# Mutations in a minibinder against glycine cleavage system H protein

The binder covered a surface of glycine cleavage system H protein, from unclassified Lentisphaerota, made up of strands, neighbouring loops and a short helical stretch. The binder, a 94-residue miniprotein, met this surface mainly with helices 1 and 3. All structures and binding changes came from a computational model that assessed predicted interfaces, and none was measured.

Target sequence: MKYYAETHEWVEIVDGIATVGITEFAAEELGDLTYVEMPAIGAVFEAGAVFGSVESVKAASDIYAPLAGKVCEINDALETNPEVLNEAAEGEGWICRFSDVDQSGLSKLMSREDYLKSIGK

Starting binder sequence: SPSPEELLARAIAAGLLPLMILMLQEKSKSSNKEEVRREYMRKIAEYARENVPNEEIKERVKRFLTERFRKFAARKGIPEEVAEELLREVLAKI

The predicted pose of the binder on its target:
């Protein structure tokens, strides 16, 4: 089950590991993505901290951590193929994974249904 | 928000960075590493020639490419000396 931030990130937790990306809506609003700034493996972030950024030919946007945690994996495909974010933002276009996740922050995130309502869908 | 010049330079740097990454990946798999290096250096030079319109944009591209490649190299554990040598060689083609 995915949870959603107001800032257009999604998170899904499986076996204590949080997978994080941007929403399909965010990818669509940015246009064709050209670069993803990803965090270092082992970096620690609090909920709401900037952990990376996404860029297109017309805009750049920070990516905010939906939950506190430690980066344990990045999506290597995005290093050479950022367009995966446009194709499958909420699937294969995941950006990074966090371990040591503070799941108490889930209460501040939206369900998919509430997120869709928040963007007028 | 970034100026049009900044956005252009970022986009050009974003096109060059994958060529550097792919060169490293292909060299690791090839028995003829020098041939791979020459092929990708030619691609980098051609990309820069086709896309970098002037000296102002060139200098911005070099800065963005430098910053991004150094972060990539650090993340991948590439020795600093190796990363800087490659970076110097690539920047000379731009």
């Amino acid at each position: 089950m995915k949870y959603y931030a107001e800032t257009h990130e999604w998170v899904e937790i499986v076996d204590g590991i949080a997978t994080v990306g941007i929403t399909e809506f965010a990818a669509e609003e940015l246009g064709d993505l050209t670069y993803v700034e990803m965090p270092a493996i082992g970096a620690v972030f609090e909920a709401g901290a900037v952990f990376g950024s996404v860029e297109s030919v017309k805009a750049a946007s920070d990516i905010y951590a939906p939950l506190a945690g430690k980066v344990c994996e990045i999506n290597d495909a995005l290093e050479t193929n950022p367009e995966v974010l446009n194709e499958a933002a909420e699937g294969e276009g995941w950006i990074c994974r966090f371990s040591d996740v503070d799941q108490s922050g889930l209460s501040k995130l939206m369900s998919r249904e509430d997120y869709l309502k928040s963007i007028g869908k | 928000s970034p100026s049009p010049e900044e956005l252009l330079a970022r986009a050009i740097a974003a096109g060059l960075l994958p060529l550097m990454i792919l060169m490293l990946q292909e060299k690791s798999k090839s028995s003829n590493k020098e041939e791979v290096r020459r092929e990708y250096m030619r691609k980098i030079a051609e990309y820069a020639r086709e896309n970098v319109p002037n000296e102002e944009i060139k200098e911005r591209v070099k800065r963005f490419l430098t910053e991004r490649f150094r972060k990539f190299a650090a993340r991948k554990g590439i020795p600093e000396e190796v990363a800087e040598e490659l970076l110097r060689e690539v920047l000379a083609k731009i």

Each variant was made from the best design so far and compared with it. All mutations were in the binder.

## 1. R75L

R75, on helix 3, packed against target I74 and formed a salt bridge with target E79. With R75L installed, the design was predicted to be an inferior binder, and the starting design was kept. Leucine rested against target A40 instead. The shorter, uncharged side chain could not pair with the carboxylate, which probably explained the loss.

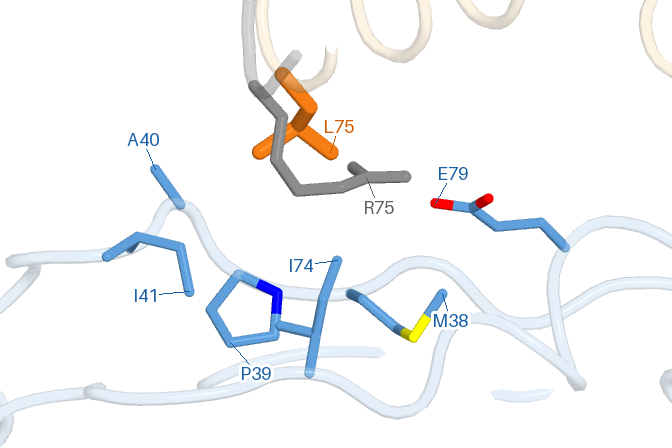
Close-up of R75L near target A40, I74 and E79, with the old side chain in gray, the new one in orange and target residues in blue. The close-ups each come from a single predicted structure, whose polar contacts are dashed; the text goes by what most predictions agree on, which may be fewer bonds.

## 2. S3P and R60Q

Neither S3, in the N-terminal loop, nor R60, on helix 3, made steady contact with the target. Together the mutations were predicted to help binding, and both were carried forward. The new residues also stayed off the target, but binder P2, L7 and R10 gained packing against target A60, A59 and E55, respectively. The effect was presumably indirect and could not be assigned to either mutation.

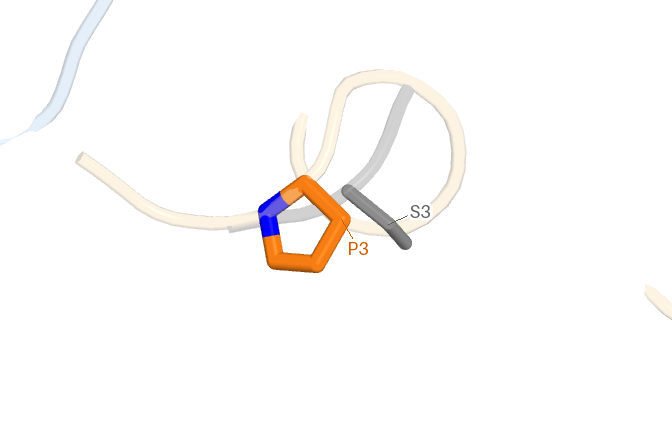
Close-up of S3P, with no target residue near enough to be drawn.

## 3. P2I and K76Y

P2, in the N-terminal loop, packed against target A60, while K76, on helix 3, formed salt bridges with target D76 and E79. In the model, these substitutions favored binding, and both joined the best design so far.

Isoleucine only grazed A60. Tyrosine packed against both acidic residues and hydrogen-bonded to them, and neighbouring binder R75 gained hydrogen bonds to the backbone of target M38 and P39. A ring bearing a hydroxyl may have suited this site by combining surface coverage with polar bonding, although the mutations were not separated here.

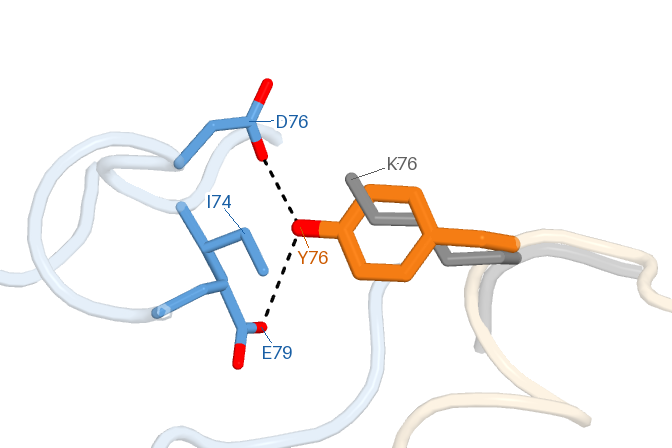
Close-up of K76Y with target I74, D76 and E79.

## 4. P18K

P18, within helix 1, packed against target T80. P18K was a large predicted gain for binding and was carried forward. Lysine kept that packing and added a hydrogen bond to the T80 backbone, while binder A14 gained contact with target Y35. The long side chain probably brought a donor within reach of the backbone carbonyl, with its positive charge suiting the acidic surroundings. Removing a proline may also have relaxed the helix.

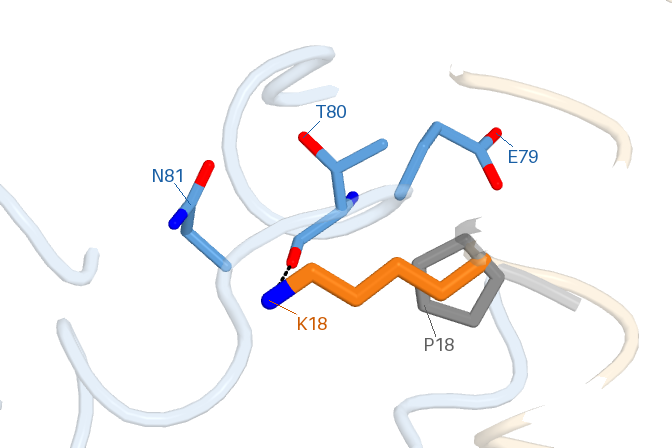
Close-up of P18K with target E79, T80 and N81.

## 5. R75Y

R75 now hydrogen-bonded to the backbone of target M38 and P39, packed against M38 and I74, and paired with E79. With R75Y installed, the design was expected to be a far inferior binder, and it was discarded. Tyrosine packed against target I41 and I74 but kept none of the polar interactions, and binder L7 lost contact with target K58. A ring apparently could not replace a guanidinium group that served both backbone carbonyls and a carboxylate.

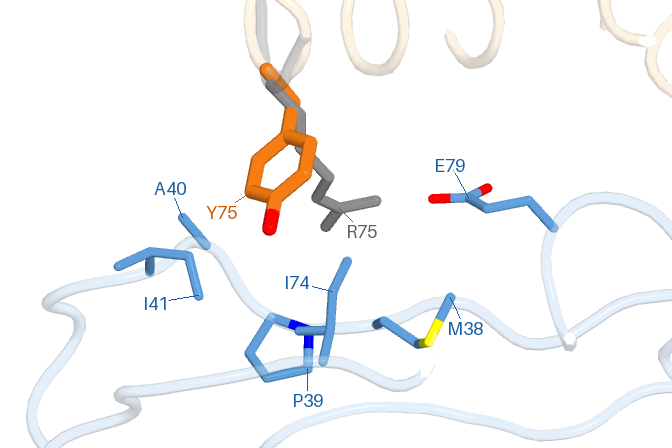
Close-up of R75Y with target M38, P39, I41, I74 and E79.

## 6. Y76I

Y76 packed against and hydrogen-bonded to target D76 and E79. Replacing it with isoleucine was predicted to hurt binding, so tyrosine stayed. I76 made no steady target contact, and binder R75 lost its hydrogen bonds to the target backbone. Isoleucine was probably too short and too nonpolar for this acidic site, and tyrosine may also have helped to position its neighbour.

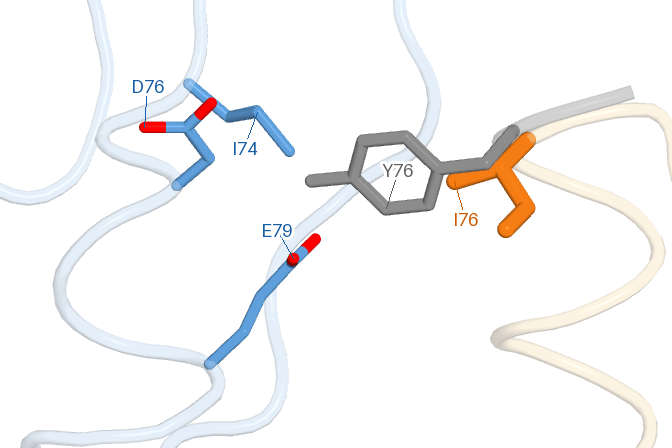
Close-up of Y76I with target I74, D76 and E79.

## 7. I2P and E80S

I2 lay at the fringe of target A60, and E80, on binder helix 4, had no steady target contact. The pair had an essentially neutral influence on predicted binding and was not retained.

The restored proline packed against A60 and binder S1 hydrogen-bonded to that residue's backbone, while binder L17 lost contact with target Y35. S80 stayed off the target. The result suggested that position 2 mattered little and that K76Y had supplied the gain in variant 3.

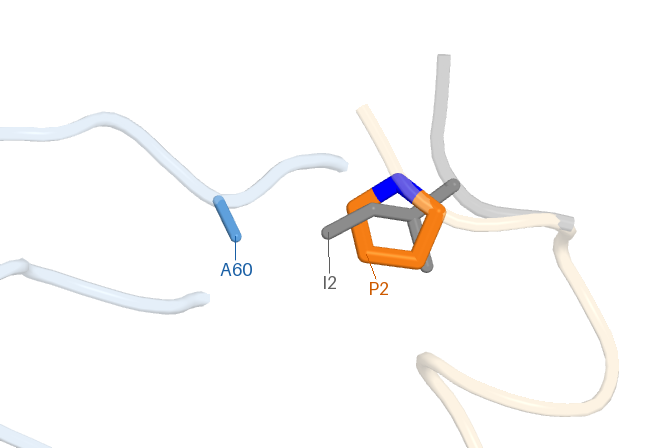
Close-up of I2P with target A60.

## 8. K18P and Y76K

K18 packed against target T80 and bonded to its backbone, while Y76 engaged target D76 and E79. Returning both to their starting residues was a large loss for computed binding, and the variant was dropped.

Proline kept only the packing on T80, and lysine recovered its salt bridges. Binder A14 lost target Y35, and binder R75 lost its bond to target P39. Charge pairing at position 76 apparently did not make up for the combined loss of packing and hydrogen bonds.

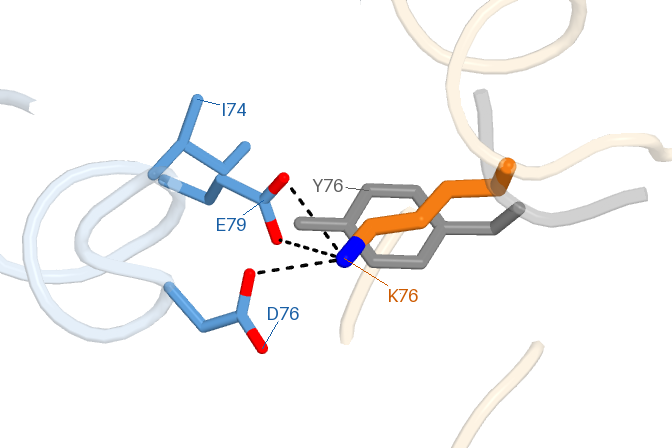
Close-up of Y76K with target I74, D76 and E79.

## 9. Q25E

Q25, on helix 1, only brushed target T80. With Q25E installed, the design was predicted to be a roughly equivalent binder, and the best design so far was unchanged. Glutamate made the same marginal contact, so the position probably lay too far toward the rim for its charge to matter.

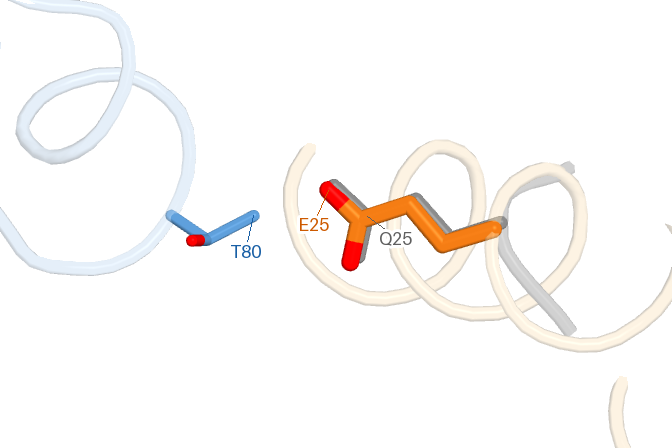
Close-up of Q25E with target T80.

## 10. R75L and Y76W

R75 linked the backbone of target M38 and P39 with E79, and Y76 bonded to target D76 and E79. This pair of mutations was predicted to hurt binding severely and was not kept.

Leucine made only glancing contact with target I74 and E79. Tryptophan packed against both acidic residues but hydrogen-bonded only to E79. Given variant 1, losing the arginine probably accounted for part of the decline, leaving the effect of tryptophan uncertain.

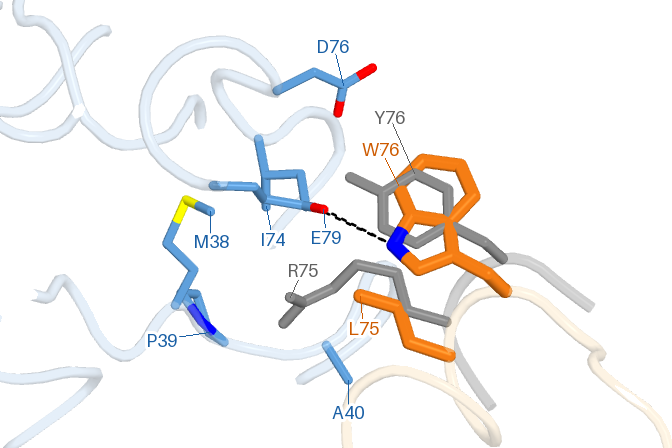
Close-up of R75L and Y76W with target M38, P39, I74, D76 and E79.

## 11. R68K

R68, on helix 3, packed against target Y35 and formed a salt bridge with target E55. In the model, R68K had little influence on binding, and arginine was retained. Lysine preserved both interactions, suggesting that either long, positive side chain would serve. Binder R75 gained packing on target A40 and lost its hydrogen bond to P39, so that bond did not appear essential by itself.

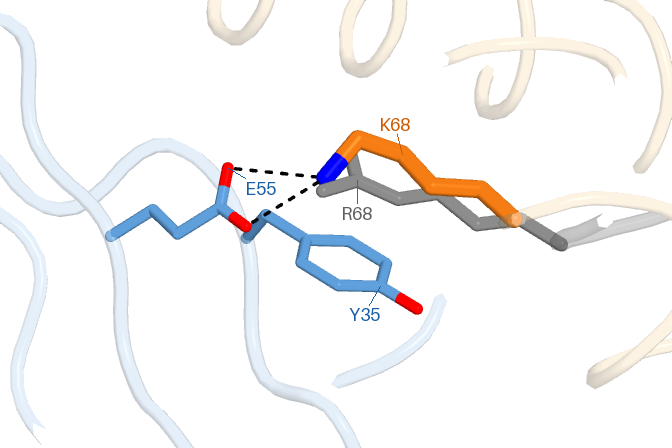
Close-up of R68K with target Y35 and E55.

## 12. A14Q and F72T

A14, on helix 1, sat against target T34 and Y35, and F72, on helix 3, packed against target E79. The combination was a large predicted loss for binding and was discarded.

Glutamine kept the contacts of alanine, but threonine scarcely reached E79. Binder L17 lost target Y35, and binder R75 and Y76 lost hydrogen bonds to target P39 and E79, respectively. Crowding at position 14, a gap at position 72, or both may have disturbed the fit.

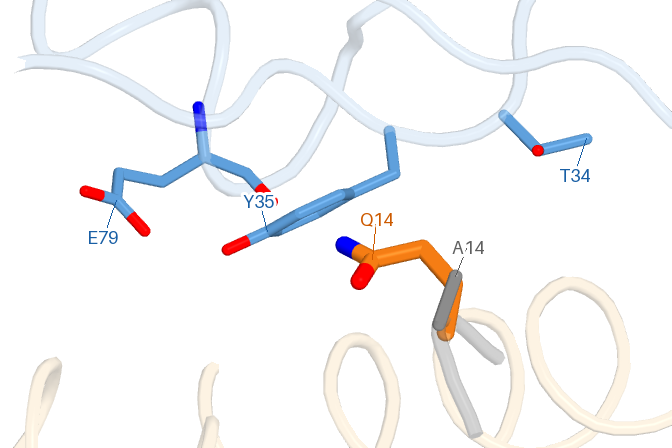
Close-up of A14Q with target T34, Y35 and E79.

## 13. L7E and Y76F

L7, on helix 1, packed against target K58 and A59, while Y76 packed against and bonded to target D76 and E79. With L7E and Y76F installed, the design was predicted to be a far inferior binder and was set aside.

The model found no reliable bound arrangement, so new contacts could not be assigned. The variant put a charge at a nonpolar contact and removed the tyrosine hydroxyl, and either change could have been responsible.

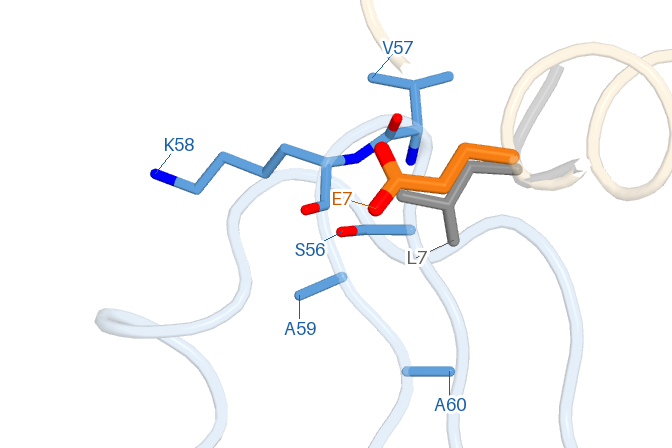
Close-up of L7E, laid onto the earlier design's pose, with target V57, K58, A59 and A60.

## 14. R68Q and K71R

R68 packed against target Y35 and paired with E55. K71, also on helix 3, packed against and paired with target E37 and hydrogen-bonded to the M38 backbone. These mutations were predicted to hurt binding considerably, and neither was kept.

Glutamine retained the Y35 packing without the salt bridge, whereas arginine retained only the salt bridge to E37. Packing on target T34 shifted from binder A14 to A11. Lost interactions at either mutated position could have explained the result.

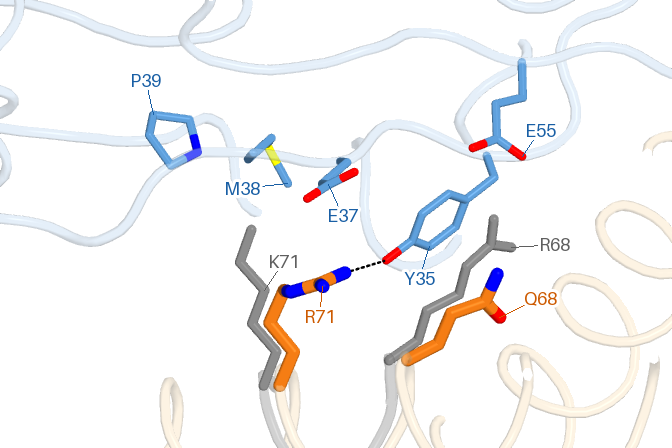
Close-up of R68Q and K71R with target Y35, E37, M38 and E55.

## 15. F72K

F72 packed against target E79. F72K, within the binding region, disfavored binding in the model and was not adopted. Lysine still packed against E79 and added a salt bridge, and binder A11 reached target T34. However, binder L17, I21 and R75 lost interactions with target Y35, E79 and P39, respectively. The ring probably supported the surrounding interface in a way that an extra charge pair could not.

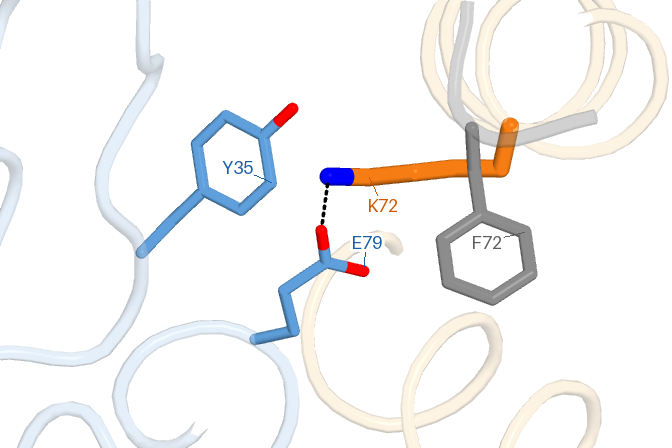
Close-up of F72K with target Y35 and E79.

## 16. F72M

This variant replaced the same ring, which lay against target E79, with a flexible nonpolar chain. F72M was a predicted loss for binding, and phenylalanine remained. Methionine made only faint contact with E79, while binder L17 again lost target Y35 and binder R75 its bond to target P39. Hydrophobicity alone thus seemed insufficient, pointing to the ring's size and shape.

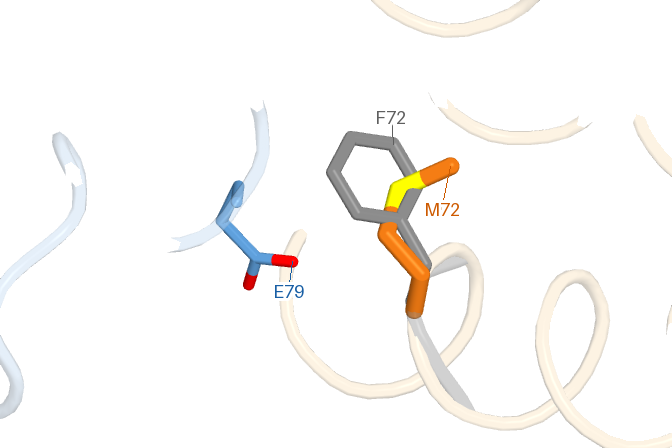
Close-up of F72M with target E79.

## 17. K18E

K18 packed against target T80 and hydrogen-bonded to its backbone. With K18E installed, the design was expected to be a far inferior binder, and lysine was kept. No dependable complex emerged from which to read contacts. Glutamate could not donate a hydrogen bond to a carbonyl and may have been repelled by nearby target E79. The benefit of lysine therefore probably went beyond removing proline.

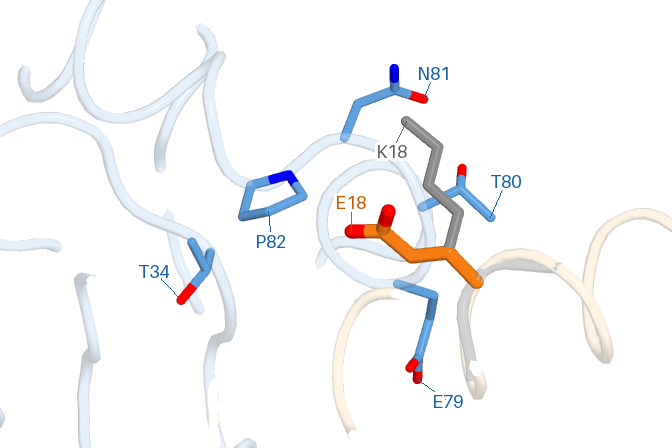
Close-up of K18E, laid onto the earlier design's pose, with target E79, T80 and N81.

## 18. L7W and R75E

L7 packed against target K58 and A59, and R75 engaged target M38, P39, I74 and E79. Together the mutations were predicted to hurt binding severely and were not retained.

Tryptophan extended the packing to target A60, but glutamate only skimmed target A40, I41 and I74, and binder A14 lost target Y35. Reversing the charge near E79 was a likely cause, consistent with the other replacements of R75, although tryptophan was not tested alone.

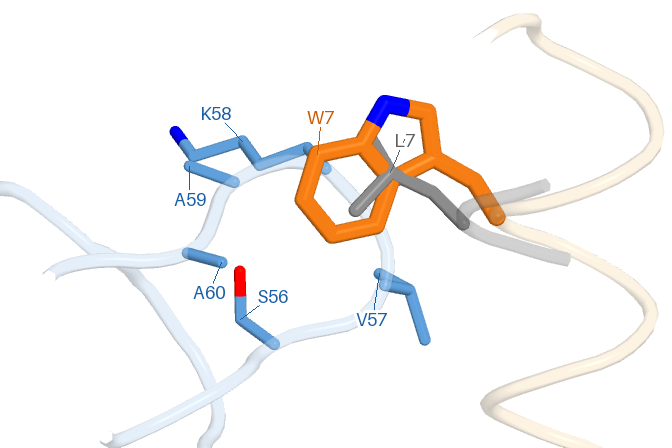
Close-up of L7W with target V57, K58, A59 and A60.

## The best design and what the target favored

The best design overall was variant 4, carrying P2I, S3P, P18K, R60Q and K76Y. It was predicted to bind far better than the starting design, and its interface was modelled with confidence.

Final binder sequence: SIPPEELLARAIAAGLLKLMILMLQEKSKSSNKEEVRREYMRKIAEYARENVPNEEIKEQVKRFLTERFRKFAARYGIPEEVAEELLREVLAKI

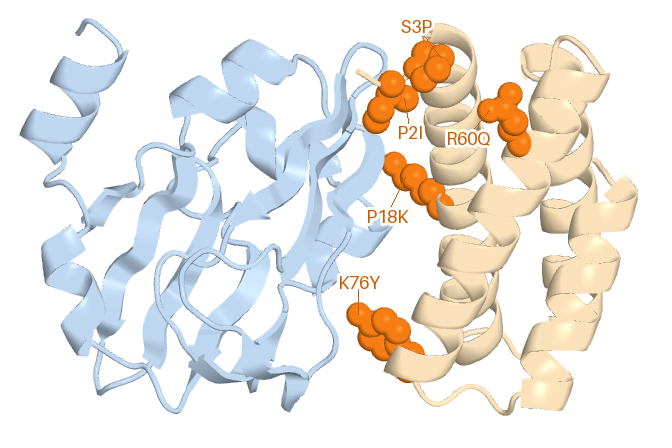
The whole final complex, with the target in pale blue, the binder in pale orange and side chains that differ from the start as orange spheres.

The predictions favored a binder that met the target's acidic side chains and exposed backbone with long hydrogen-bond donors, supported by aromatic packing. The clearest preferences were lysine at binder position 18 for the target T80 backbone, arginine at 75 for the M38 backbone and E79, tyrosine at 76 for D76 and E79, and phenylalanine at 72 against E79.

Binder position 68 accepted arginine or lysine opposite target Y35 and E55, while binder R10 and K71 paired with target E55 and E37. Binder L7, A14, L17, I21 and L22 supplied nonpolar packing along helix 1, although none was varied alone. Positions 2 and 25 appeared tolerant.

The predictions argued against proline or glutamate at 18, replacing the arginine at 75, and giving up the ring at 72 or 76. A salt bridge alone was not enough: at those last two positions, aromatic residues appeared to suit the acidic surface better than lysine.